# Minibinder Variants Against a Chloroflexota Peptidase S24/S26 Domain

The target is a Peptidase S24/S26A/S26B/S26C domain-containing protein from Chloroflexota. The structures and binding outcomes below are all computational estimates, drawn from predicted interfaces; none has been measured.

Target sequence: MKRQPLEIFSDPEETLDVGHEMEHDNTYALIVEGRSMIEDHICDGDYVVIKPQDTCNNGDIVVAVRLQEGMSGSATLKRFFQEKDHDRVRLQPANSELEPIIIPKSEWDEEWKVQGKVVAIFRQCHAA

Starting binder sequence: QERLRRAELTIYQEGDILYIILTAADRDPNEKYIEYEVLKLTFVKEGNGWRLDRVEEYSYKEPQ

Computed backbone of the complex, before any changes:
């Protein structure tokens, strides 16, 4: 389940949601500064498009925030996994050099929030 | 840990042309101006998909 720039479209049935999803629900973009998702091909300097929502599915790439830190630089971009057998949430970087953030379910419910899910990734390729 | 900076996203479709415009502010509180960097993508509808027709990058400044 990879996020890709606006590529389609090799299938005539169209990628039906890219434009509409990006136009609705206060969809917004972020510039990524860092390397925590490089193995999912989200690199430093990429734009990611976020559909605002407070729920998500396992494996979604989400923007998660810890509520006590407000809207400062505390937001993180990770793959989300709810692991019910361990009563926890795991926020997984796509970078094998980094450790996941492991959050007990009670702490997740009280102190964290999903702000939205990544639905598109844009990268400018610079002509060298 | 990465940092995430807000960027403005504008999507506009006019017939068979789709524009996607991403604008990021580069704010330095010691400067008199905010620099805005713009990435503009123009897609043209082909069959049931969209073909990337143009990529433009530019910047502009506004006083702060």
């Amino acid at each position: 389940m990879k996020r890709q720039p606006l590529e389609i479209f090799s299938d005539p049935e169209e990628t039906l949601d890219v434009g509409h999803e990006m136009e609705h629900d206060n969809t917004y973009a972020l510039i990524v500064e860092g390397r925590s998702m490089i193995e999912d091909h989200i690199c430093d300097g990429d734009y990611v498009v976020i559909k605002p929502q407070d729920t998500c599915n396992n494996g979604d790439i989400v923007v998660a925030v810890r509520l006590q830190e407000g809207m400062s630089g505390s937001a993180t971009l990770k793959r989300f996994f709810q692991e019910k057998d361990h009563d926890r949430v795991r926020l997984q970087p796509a970078n094998s050099e980094l450790e996941p953030i492991i959050i007990p379910k009670s702490e997740w419910d009280e102190e964290w929030k999903v702000q939205g899910k990544v639905v598109a990734i844009f990268r400018q390729c610079h002509a060298a | 840990q990465e940092r995430l900076r807000r960027a403005e996203l504008t999507i506009y479709q006019e017939g068979d042309i789709l524009y996607i415009i991403l604008t990021a502010a580069d704010r330095d509180p010691n400067e008199k101006y905010i620099e805005y960097e713009v990435l503009k993508l123009t897609f043209v509808k082909e069959g049931n998909g969209w073909r990337l027709d143009r990529v433009e990058e530019y910047s502009y400044k506004e006083p702060q």

## Variant 1: L41Y

**Problem.** The starting design serves as the first reference. Its Leu41, on the binder's third strand, packs on target Phe122. The mutation L41Y replaces this aliphatic side chain with an aromatic one that carries a hydroxyl. Does the change help at this spot?

**Solution.** L41Y is predicted to improve binding, and the variant becomes the new reference. Tyr41 keeps the packing on target Phe122, adds packing on target Ile8, and its side chain hydrogen-bonds to the backbone of target Arg123. A likely reason is that tyrosine combines a broad ring for the hydrophobic neighbors with a polar group that leucine lacks.

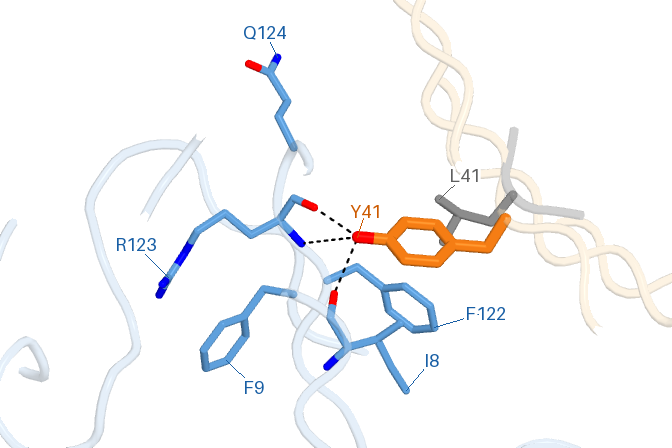
Close-up of L41Y with target residues Ile8, Phe9, Phe122, Arg123 and Gln124; the old side chain is gray, the new one orange and the target's residues blue. Each close-up shows one of several predicted models, with close polar atoms joined by dashes; the discussion ignores those that don't recur across predictions.

## Variant 2: E2D

**Problem.** Binder Glu2 lies in the loop before the first strand. In the reference its side chain hydrogen-bonds to target Ser36 and to the backbone of target Leu77, packs on Leu77, and forms a salt bridge with target Lys78. E2D keeps the negative charge but shortens the side chain. What does the shorter acid do?

**Solution.** The mutation is computed to be favorable and is carried forward. Asp2 gives up Leu77 and Lys78 and settles against target Glu33, Gly34 and Ser36, with side-chain hydrogen bonds to Ser36 and to the backbone of Arg35 and Ser36. Elsewhere, binder Arg3 loses its salt bridge with target Glu33. The gain probably reflects a compact acid suiting this polar loop, enough to outweigh the lost salt bridges.

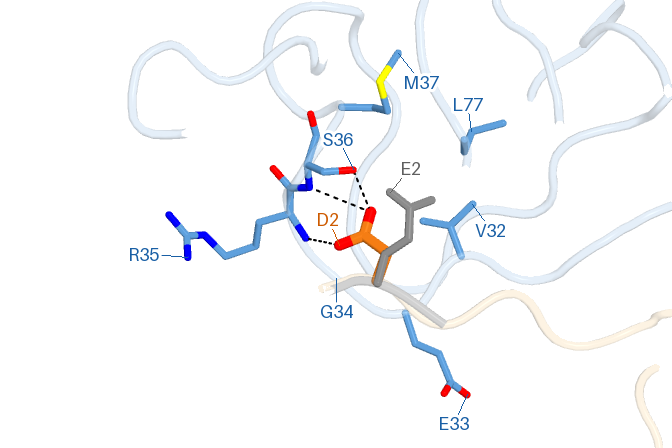
Close-up of E2D with target residues Val32, Glu33, Gly34, Arg35, Ser36, Met37 and Leu77.

## Variant 3: L9I

**Problem.** Leu9, on the binder's first strand, packs on target Met22, Thr27, Tyr28 and Val49. L9I swaps it for an isomer of the same size, branched closer to the backbone. Does the shape of the side chain matter here?

**Solution.** L9I is predicted to be neutral, so the reference stays as it is. Ile9 still packs on target Thr27, Tyr28 and Val49; it loses Met22 and picks up Ala29. One contact is exchanged for another with hydrophobicity and size unchanged, which plausibly explains why so little happens.

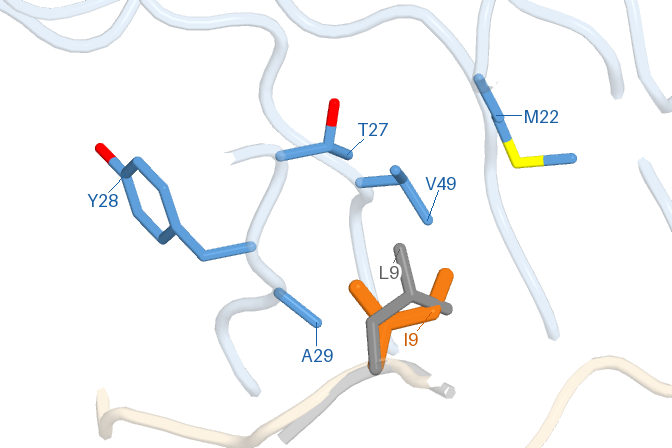
Close-up of L9I with target residues Met22, Thr27, Tyr28, Ala29 and Val49.

## Variant 4: I20F

**Problem.** Ile20 sits on the binder's second strand and packs on target Val18, Met22 and Phe122, a thoroughly hydrophobic set of neighbors. I20F offers them a larger, aromatic side chain. Is bigger better?

**Solution.** I20F is predicted to be strongly deleterious, and the reference is retained. The modelled complex is too uncertain for any new contacts of Phe20 to be described. Since both residues are hydrophobic, the difference may lie in bulk: the space that accepts isoleucine may not accept a phenylalanine ring.

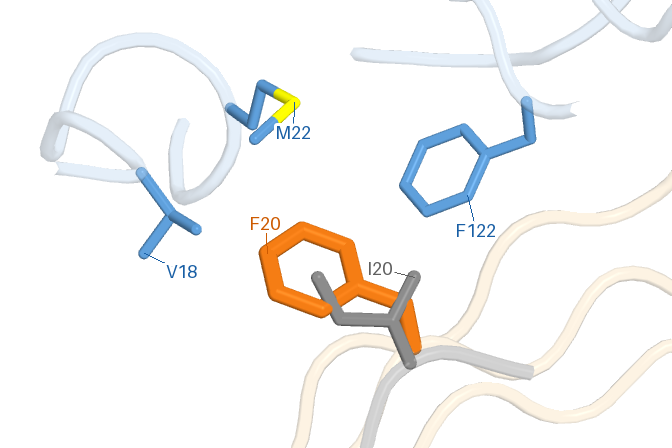
Close-up of I20F with target residues Val18, Met22 and Phe122.

## Variant 5: D2H and G49Y

**Problem.** Two mutations arrive together. Asp2, in the loop, packs on target Glu33, Gly34 and Ser36 and hydrogen-bonds through its side chain to Ser36 and to the backbone of Arg35 and Ser36. Gly49, at the start of the fourth strand, only grazes target Leu16. D2H removes an acid; G49Y adds a large aromatic ring. How does the pair fare?

**Solution.** Together they are predicted to impair binding severely, and neither is kept. The interface is not placed reliably, so the fate of each contact is unknown. Losing the negative charge at position 2 could contribute, as could the new bulk at position 49, but this variant cannot divide the blame.

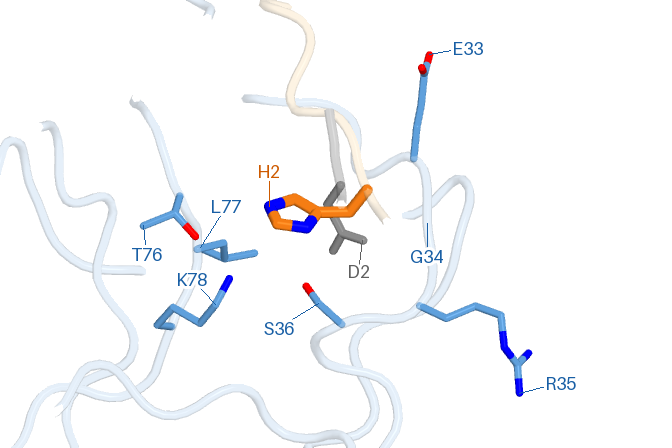
Close-up of D2H with target residues Glu33, Gly34, Arg35, Ser36, Thr76, Leu77 and Lys78.

## Variant 6: A24W and Y41D

**Problem.** Ala24, on the second strand, packs on target Ile31 and Tyr47. Tyr41, on the third, packs on target Ile8 and Phe122 and hydrogen-bonds through its side chain to the backbone of Arg123. A24W introduces the largest natural side chain in place of one of the smallest, while Y41D trades an aromatic ring for a charged acid. Can the interface absorb both?

**Solution.** The pair is computed to be highly unfavorable, so the reference does not change. No dependable arrangement emerges from which to read new contacts. An acid facing Ile8 and Phe122 is a plausible liability, and so is a much larger residue at position 24; with both present, their shares remain unknown.

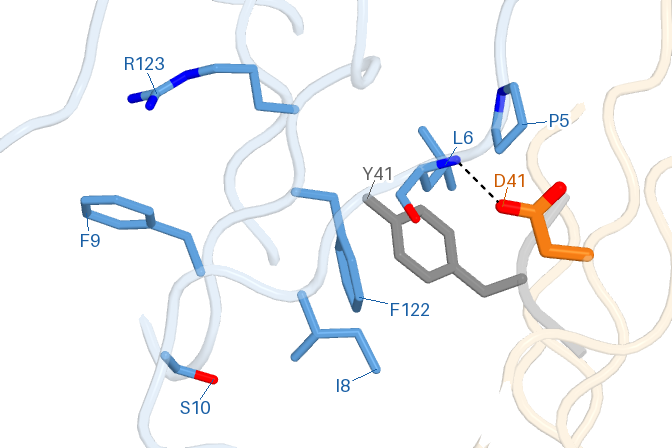
Close-up of Y41D with target residues Pro5, Leu6, Ile8, Phe9, Ser10, Phe122 and Arg123.

## Variant 7: I20S

**Problem.** Position 20 is tested again, this time in the opposite direction. Ile20 packs on target Val18, Met22 and Phe122; I20S replaces it with a small, polar side chain. What is the cost, if any?

**Solution.** I20S is predicted to impair binding, though less drastically than I20F, and it is not adopted. Ser20 retains only the packing on target Phe122. Other contacts fade too: binder Leu9 no longer packs on target Thr27 and Tyr28, nor binder Leu52 on target Ser10. The likely reason is that serine is too small and too polar to replace isoleucine among hydrophobic neighbors.

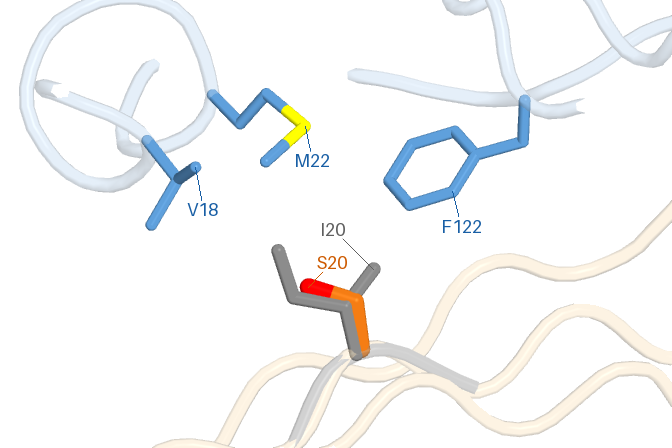
Close-up of I20S with target residues Val18, Met22 and Phe122.

## Variant 8: A7I and E57Q

**Problem.** Ala7, on the first strand, forms a backbone hydrogen bond with target Ala29 and packs on Ala29 and Tyr47. Glu57, on the fourth strand, packs on target Gln124. A7I enlarges a small residue along the strand pairing, and E57Q removes a charge while nearly preserving size. What follows from the combination?

**Solution.** A large loss is predicted, and the reference stands. The variant's binding arrangement is not resolved with confidence, so neither Ile7 nor Gln57 can be assigned contacts. Added bulk at position 7 is a reasonable suspect because E57Q is the gentler change in size, but the two mutations are not tested apart.

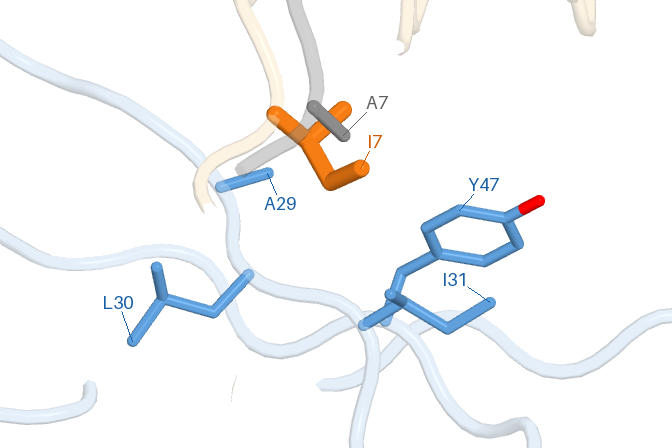
Close-up of A7I with target residues Ala29, Leu30, Ile31 and Tyr47.

## Variant 9: R5D and A7V

**Problem.** Arg5 and Ala7 both lie on the first strand. Arg5 makes a backbone hydrogen bond with target Ile31, packs on it, and forms a salt bridge with target Glu33. Ala7 makes a backbone hydrogen bond with target Ala29 and packs on Ala29 and Tyr47. R5D reverses a charge; A7V adds modest bulk. Does the strand tolerate this?

**Solution.** The double mutation is predicted to be strongly deleterious, leaving the reference in place. Its contacts cannot be read with any assurance. An aspartate at position 5 would bring negative charge toward Glu33 where the reference has an attraction, which is a likely part of the problem. The contribution of A7V remains open.

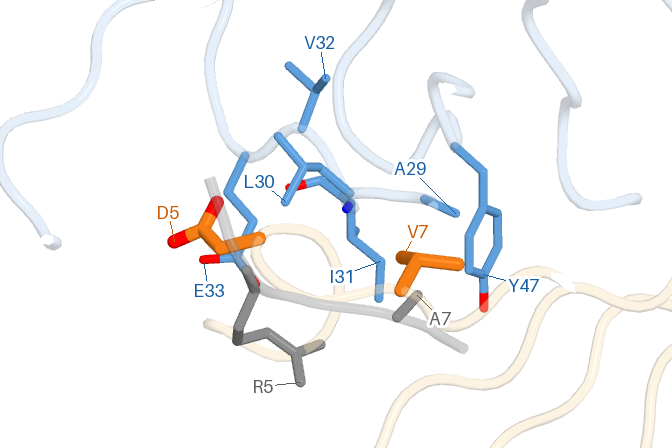
Close-up of A7V and R5D, with the variant laid onto the earlier design's pose, and target residues Ala29, Leu30, Ile31, Val32, Glu33 and Tyr47.

## Variant 10: G49L

**Problem.** Gly49 comes up again, now alone. It has no side chain beyond hydrogen and makes only slight contact with target Leu16. G49L supplies a hydrophobic side chain. Does filling this position pay off?

**Solution.** G49L is predicted to make no real difference, and the reference is unchanged. That is surprising, because Leu49 packs on target Thr15, Leu16 and Asp17. In addition, binder Arg3 gains a salt bridge with target Glu33, Arg51 packs on target Glu13, and Leu52 forms a backbone hydrogen bond with Glu13. The contacts do not explain why these additions bring no predicted benefit.

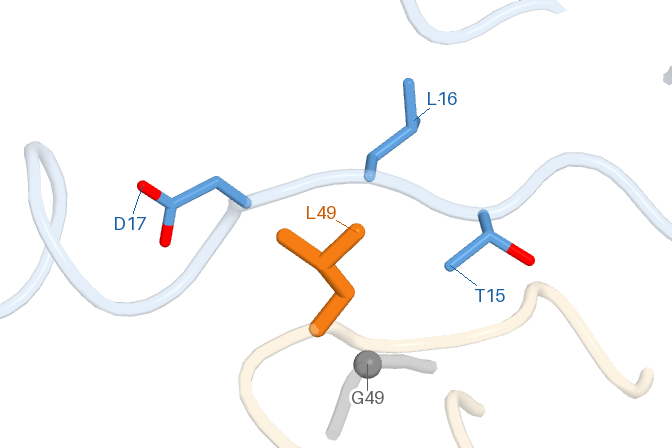
Close-up of G49L with target residues Thr15, Leu16 and Asp17.

## Variant 11: E37D

**Problem.** Glu37, on the third strand, has only a marginal contact with target Tyr47. E37D shortens the side chain and preserves its charge. Should a change this mild, at a position this peripheral, register?

**Solution.** Binding is predicted to be essentially unaffected, so the reference carries on without the mutation. Asp37 has the same marginal contact with target Tyr47. With charge conserved and little interaction at stake, a neutral result is what one would expect.

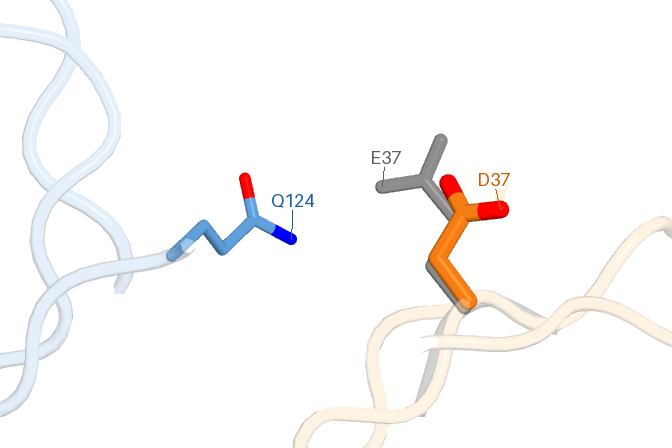
Close-up of E37D with target residue Gln124.

## Variant 12: L22F and G49K

**Problem.** Leu22, on the second strand, packs on target Tyr47 and Phe122. Gly49, on the fourth, still barely meets target Leu16. L22F introduces an aromatic ring, and G49K a long, positively charged side chain. What do they do together?

**Solution.** The pair is computed to be favorable, and both mutations enter the reference. Phe22 keeps Tyr47 and Phe122 and also packs on target Ala29 and Val49; Lys49 packs on target Thr15. There are losses: binder Arg5 drops its salt bridge with target Glu33, and Ala24 its packing on target Ile31. The wider hydrophobic reach of Phe22 may account for some of the gain, but the two mutations are never separated.

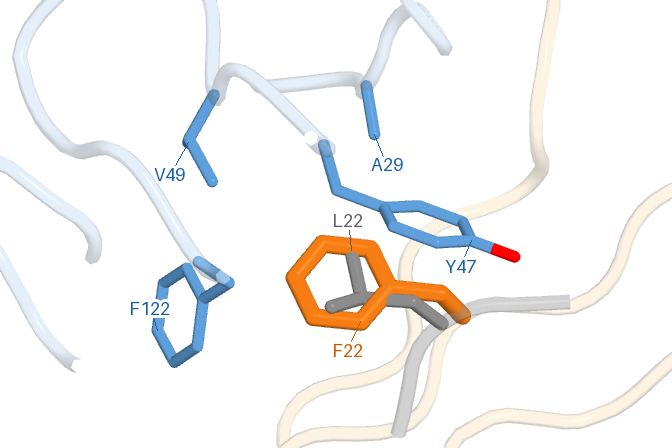
Close-up of L22F with target residues Ala29, Tyr47, Val49 and Phe122.

## Variant 13: Y12E

**Problem.** Tyr12, near the end of the first strand, has no lasting contact with the target. Y12E turns an aromatic residue into an acid. Does a drastic chemical change matter where nothing is touched?

**Solution.** Y12E is predicted to be neutral and is left out of the reference. Glu12 makes no steady target contact either; the one recorded gain is binder Arg3 packing on target Glu33. The simplest inference is that a side chain away from the target has little influence on binding.

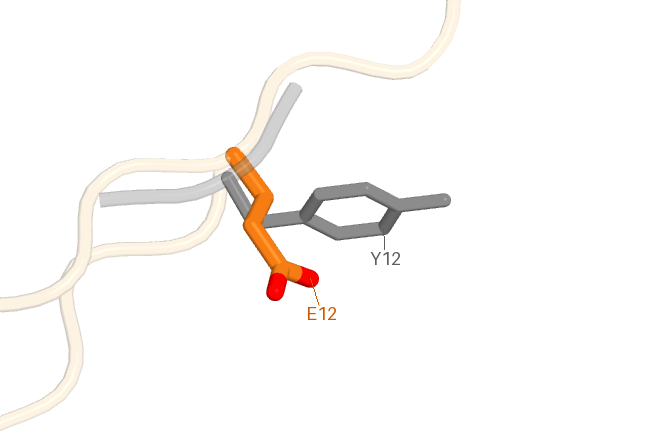
Close-up of Y12E, where no target residue is close enough to be drawn.

## Variant 14: Q13E and K45R

**Problem.** Neither Gln13, on the first strand, nor Lys45, on the third, has a steady contact with the target. Q13E introduces a negative charge, and K45R exchanges one positive residue for another. Can such positions still shift the outcome?

**Solution.** Together they are predicted to be beneficial, and both are carried forward. The direct contacts do not say why: Glu13 lies near the like-charged target Glu23, and Arg45 barely reaches target Val18. Changes appear elsewhere. Binder Tyr41 hydrogen-bonds to target Ser10, Asn48 forms a backbone hydrogen bond with Val18, and Lys49 forms a salt bridge with Asp17, while Ala7 loses packing on Ala29 and Phe43 on Val18. These gains may matter, but neither mutation can claim them.

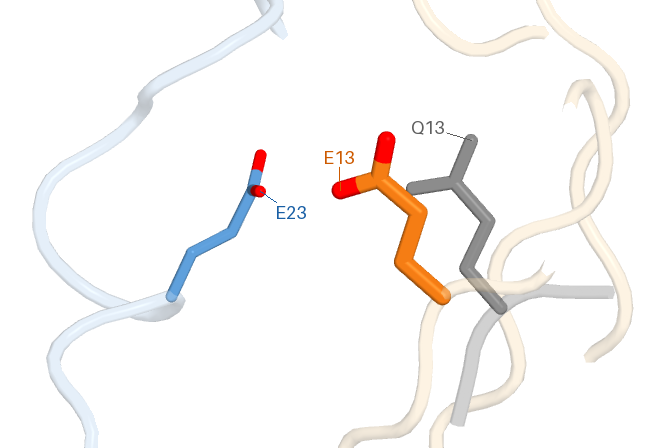
Close-up of Q13E with target residue Glu23.

## Variant 15: L4K and R6K

**Problem.** Leu4, on the first strand, packs on target Leu30, Val32, Ala75, Thr76 and Leu77. Arg6, two residues on, packs on target Tyr28. L4K puts a charge in a largely hydrophobic setting; R6K keeps the positive charge in a different side chain. What is the combined effect?

**Solution.** The pair is computed to be severely unfavorable, and the reference is kept. The model offers no trustworthy view of the new contacts. Placing a charged lysine where leucine meets so many hydrophobic residues is the more obvious liability, though a contribution from R6K cannot be excluded.

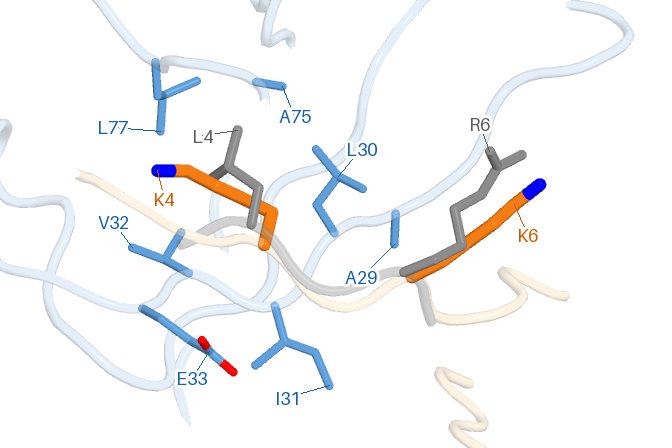
Close-up of L4K and R6K with target residues Ala29, Leu30, Ile31, Val32, Glu33, Ala75 and Leu77.

## Variant 16: Y41W

**Problem.** Tyr41 now packs on target Ile8 and Phe122 and hydrogen-bonds to Ser10. Y41W retains aromatic character, enlarges the side chain and removes the hydroxyl. Does the extra surface make up for it?

**Solution.** The mutation is predicted to be neutral, and Tyr41 stays. Trp41 packs on target Ile8, Phe9, Ser10, Phe122 and Arg123 but loses the hydrogen bond to Ser10. Farther off, binder Ala7 exchanges packing on Tyr47 for Ala29, Ile20 stops packing on Met22, and Glu13 is no longer close to Glu23. Broader packing and a lost polar interaction may roughly cancel.

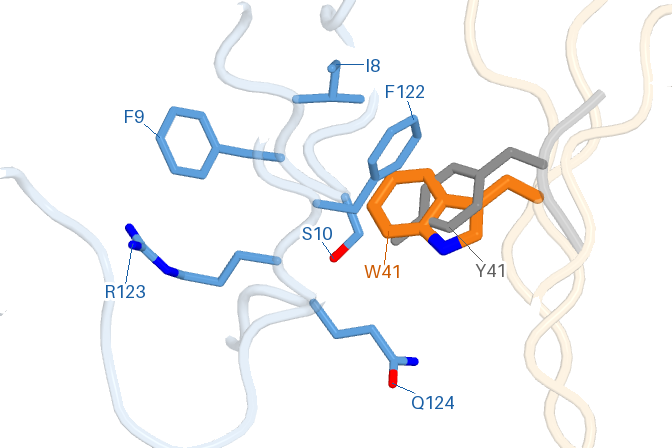
Close-up of Y41W with target residues Ile8, Phe9, Ser10, Phe122, Arg123 and Gln124.

## Variant 17: E13D

**Problem.** Glu13 sits close to target Glu23, a pairing of like charges. E13D keeps the acid but shortens it. Does drawing the charge back help?

**Solution.** E13D is predicted to impair binding, and Glu13 remains. Asp13 has no steady target contact, so the like-charge approach is gone, yet the outcome is worse. Binder Ala7 gains packing on target Ala29 and Leu9 on Met22, while Tyr41 loses its hydrogen bond to Ser10, Phe43 its packing on Ile8, and Asn48 its backbone hydrogen bond with Val18. Those losses may contribute, but how the shorter acid leads to them is unclear.

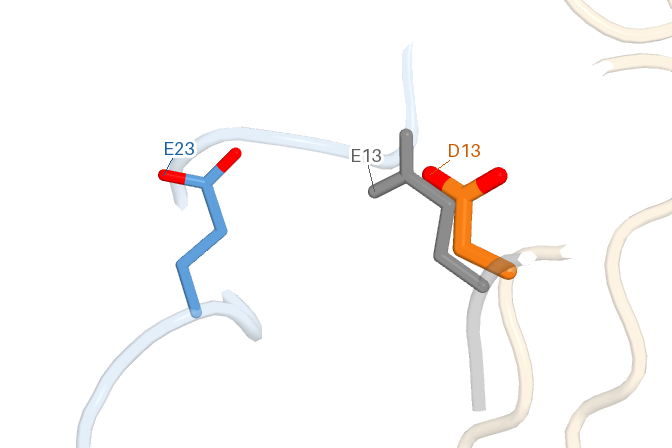
Close-up of E13D with target residue Glu23.

## The Final Reference

The best design overall is the reference that emerges from variant 14. It carries E2D, Q13E, L22F, L41Y, K45R and G49K, and is predicted to bind far better than the starting design.

Final binder sequence: QDRLRRAELTIYEEGDILYIIFTAADRDPNEKYIEYEVLKYTFVREGNKWRLDRVEEYSYKEPQ

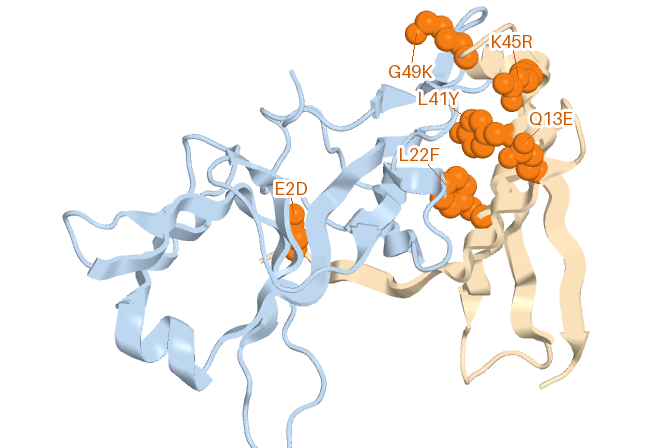
The whole final complex, with the target in pale blue, the binder in pale orange, and the side chains that differ from the start as orange spheres.

## What This Target Wants from a Binder

The predictions favor a first strand that pairs with the target through backbone hydrogen bonds from Arg3, Arg5 and Ala7. Hydrophobic Leu4 and positive Arg5 suit their neighbors, and Ala7 is best left small; the warnings against L4K, R5D and larger residues at 7 all come from paired mutations, so they are provisional. Position 9 accepts leucine or isoleucine.

Position 20 wants isoleucine: phenylalanine and serine both fare worse. Position 41 favors an aromatic residue, with tyrosine and tryptophan about equal, while an acid there is suspect. Phenylalanine at 22 and lysine at 49 look useful, but only as a pair; leucine at 49 alone adds nothing.

At position 2, a short acid suits the target loop around Ser36. Glutamate at 13 is preferred to aspartate, for reasons the contacts leave open, and its benefit over glutamine is seen only alongside K45R. Positions 12 and 37 tolerate the changes tried. Above all, the predictions advise against assuming that more bulk or more contacts will bring a gain.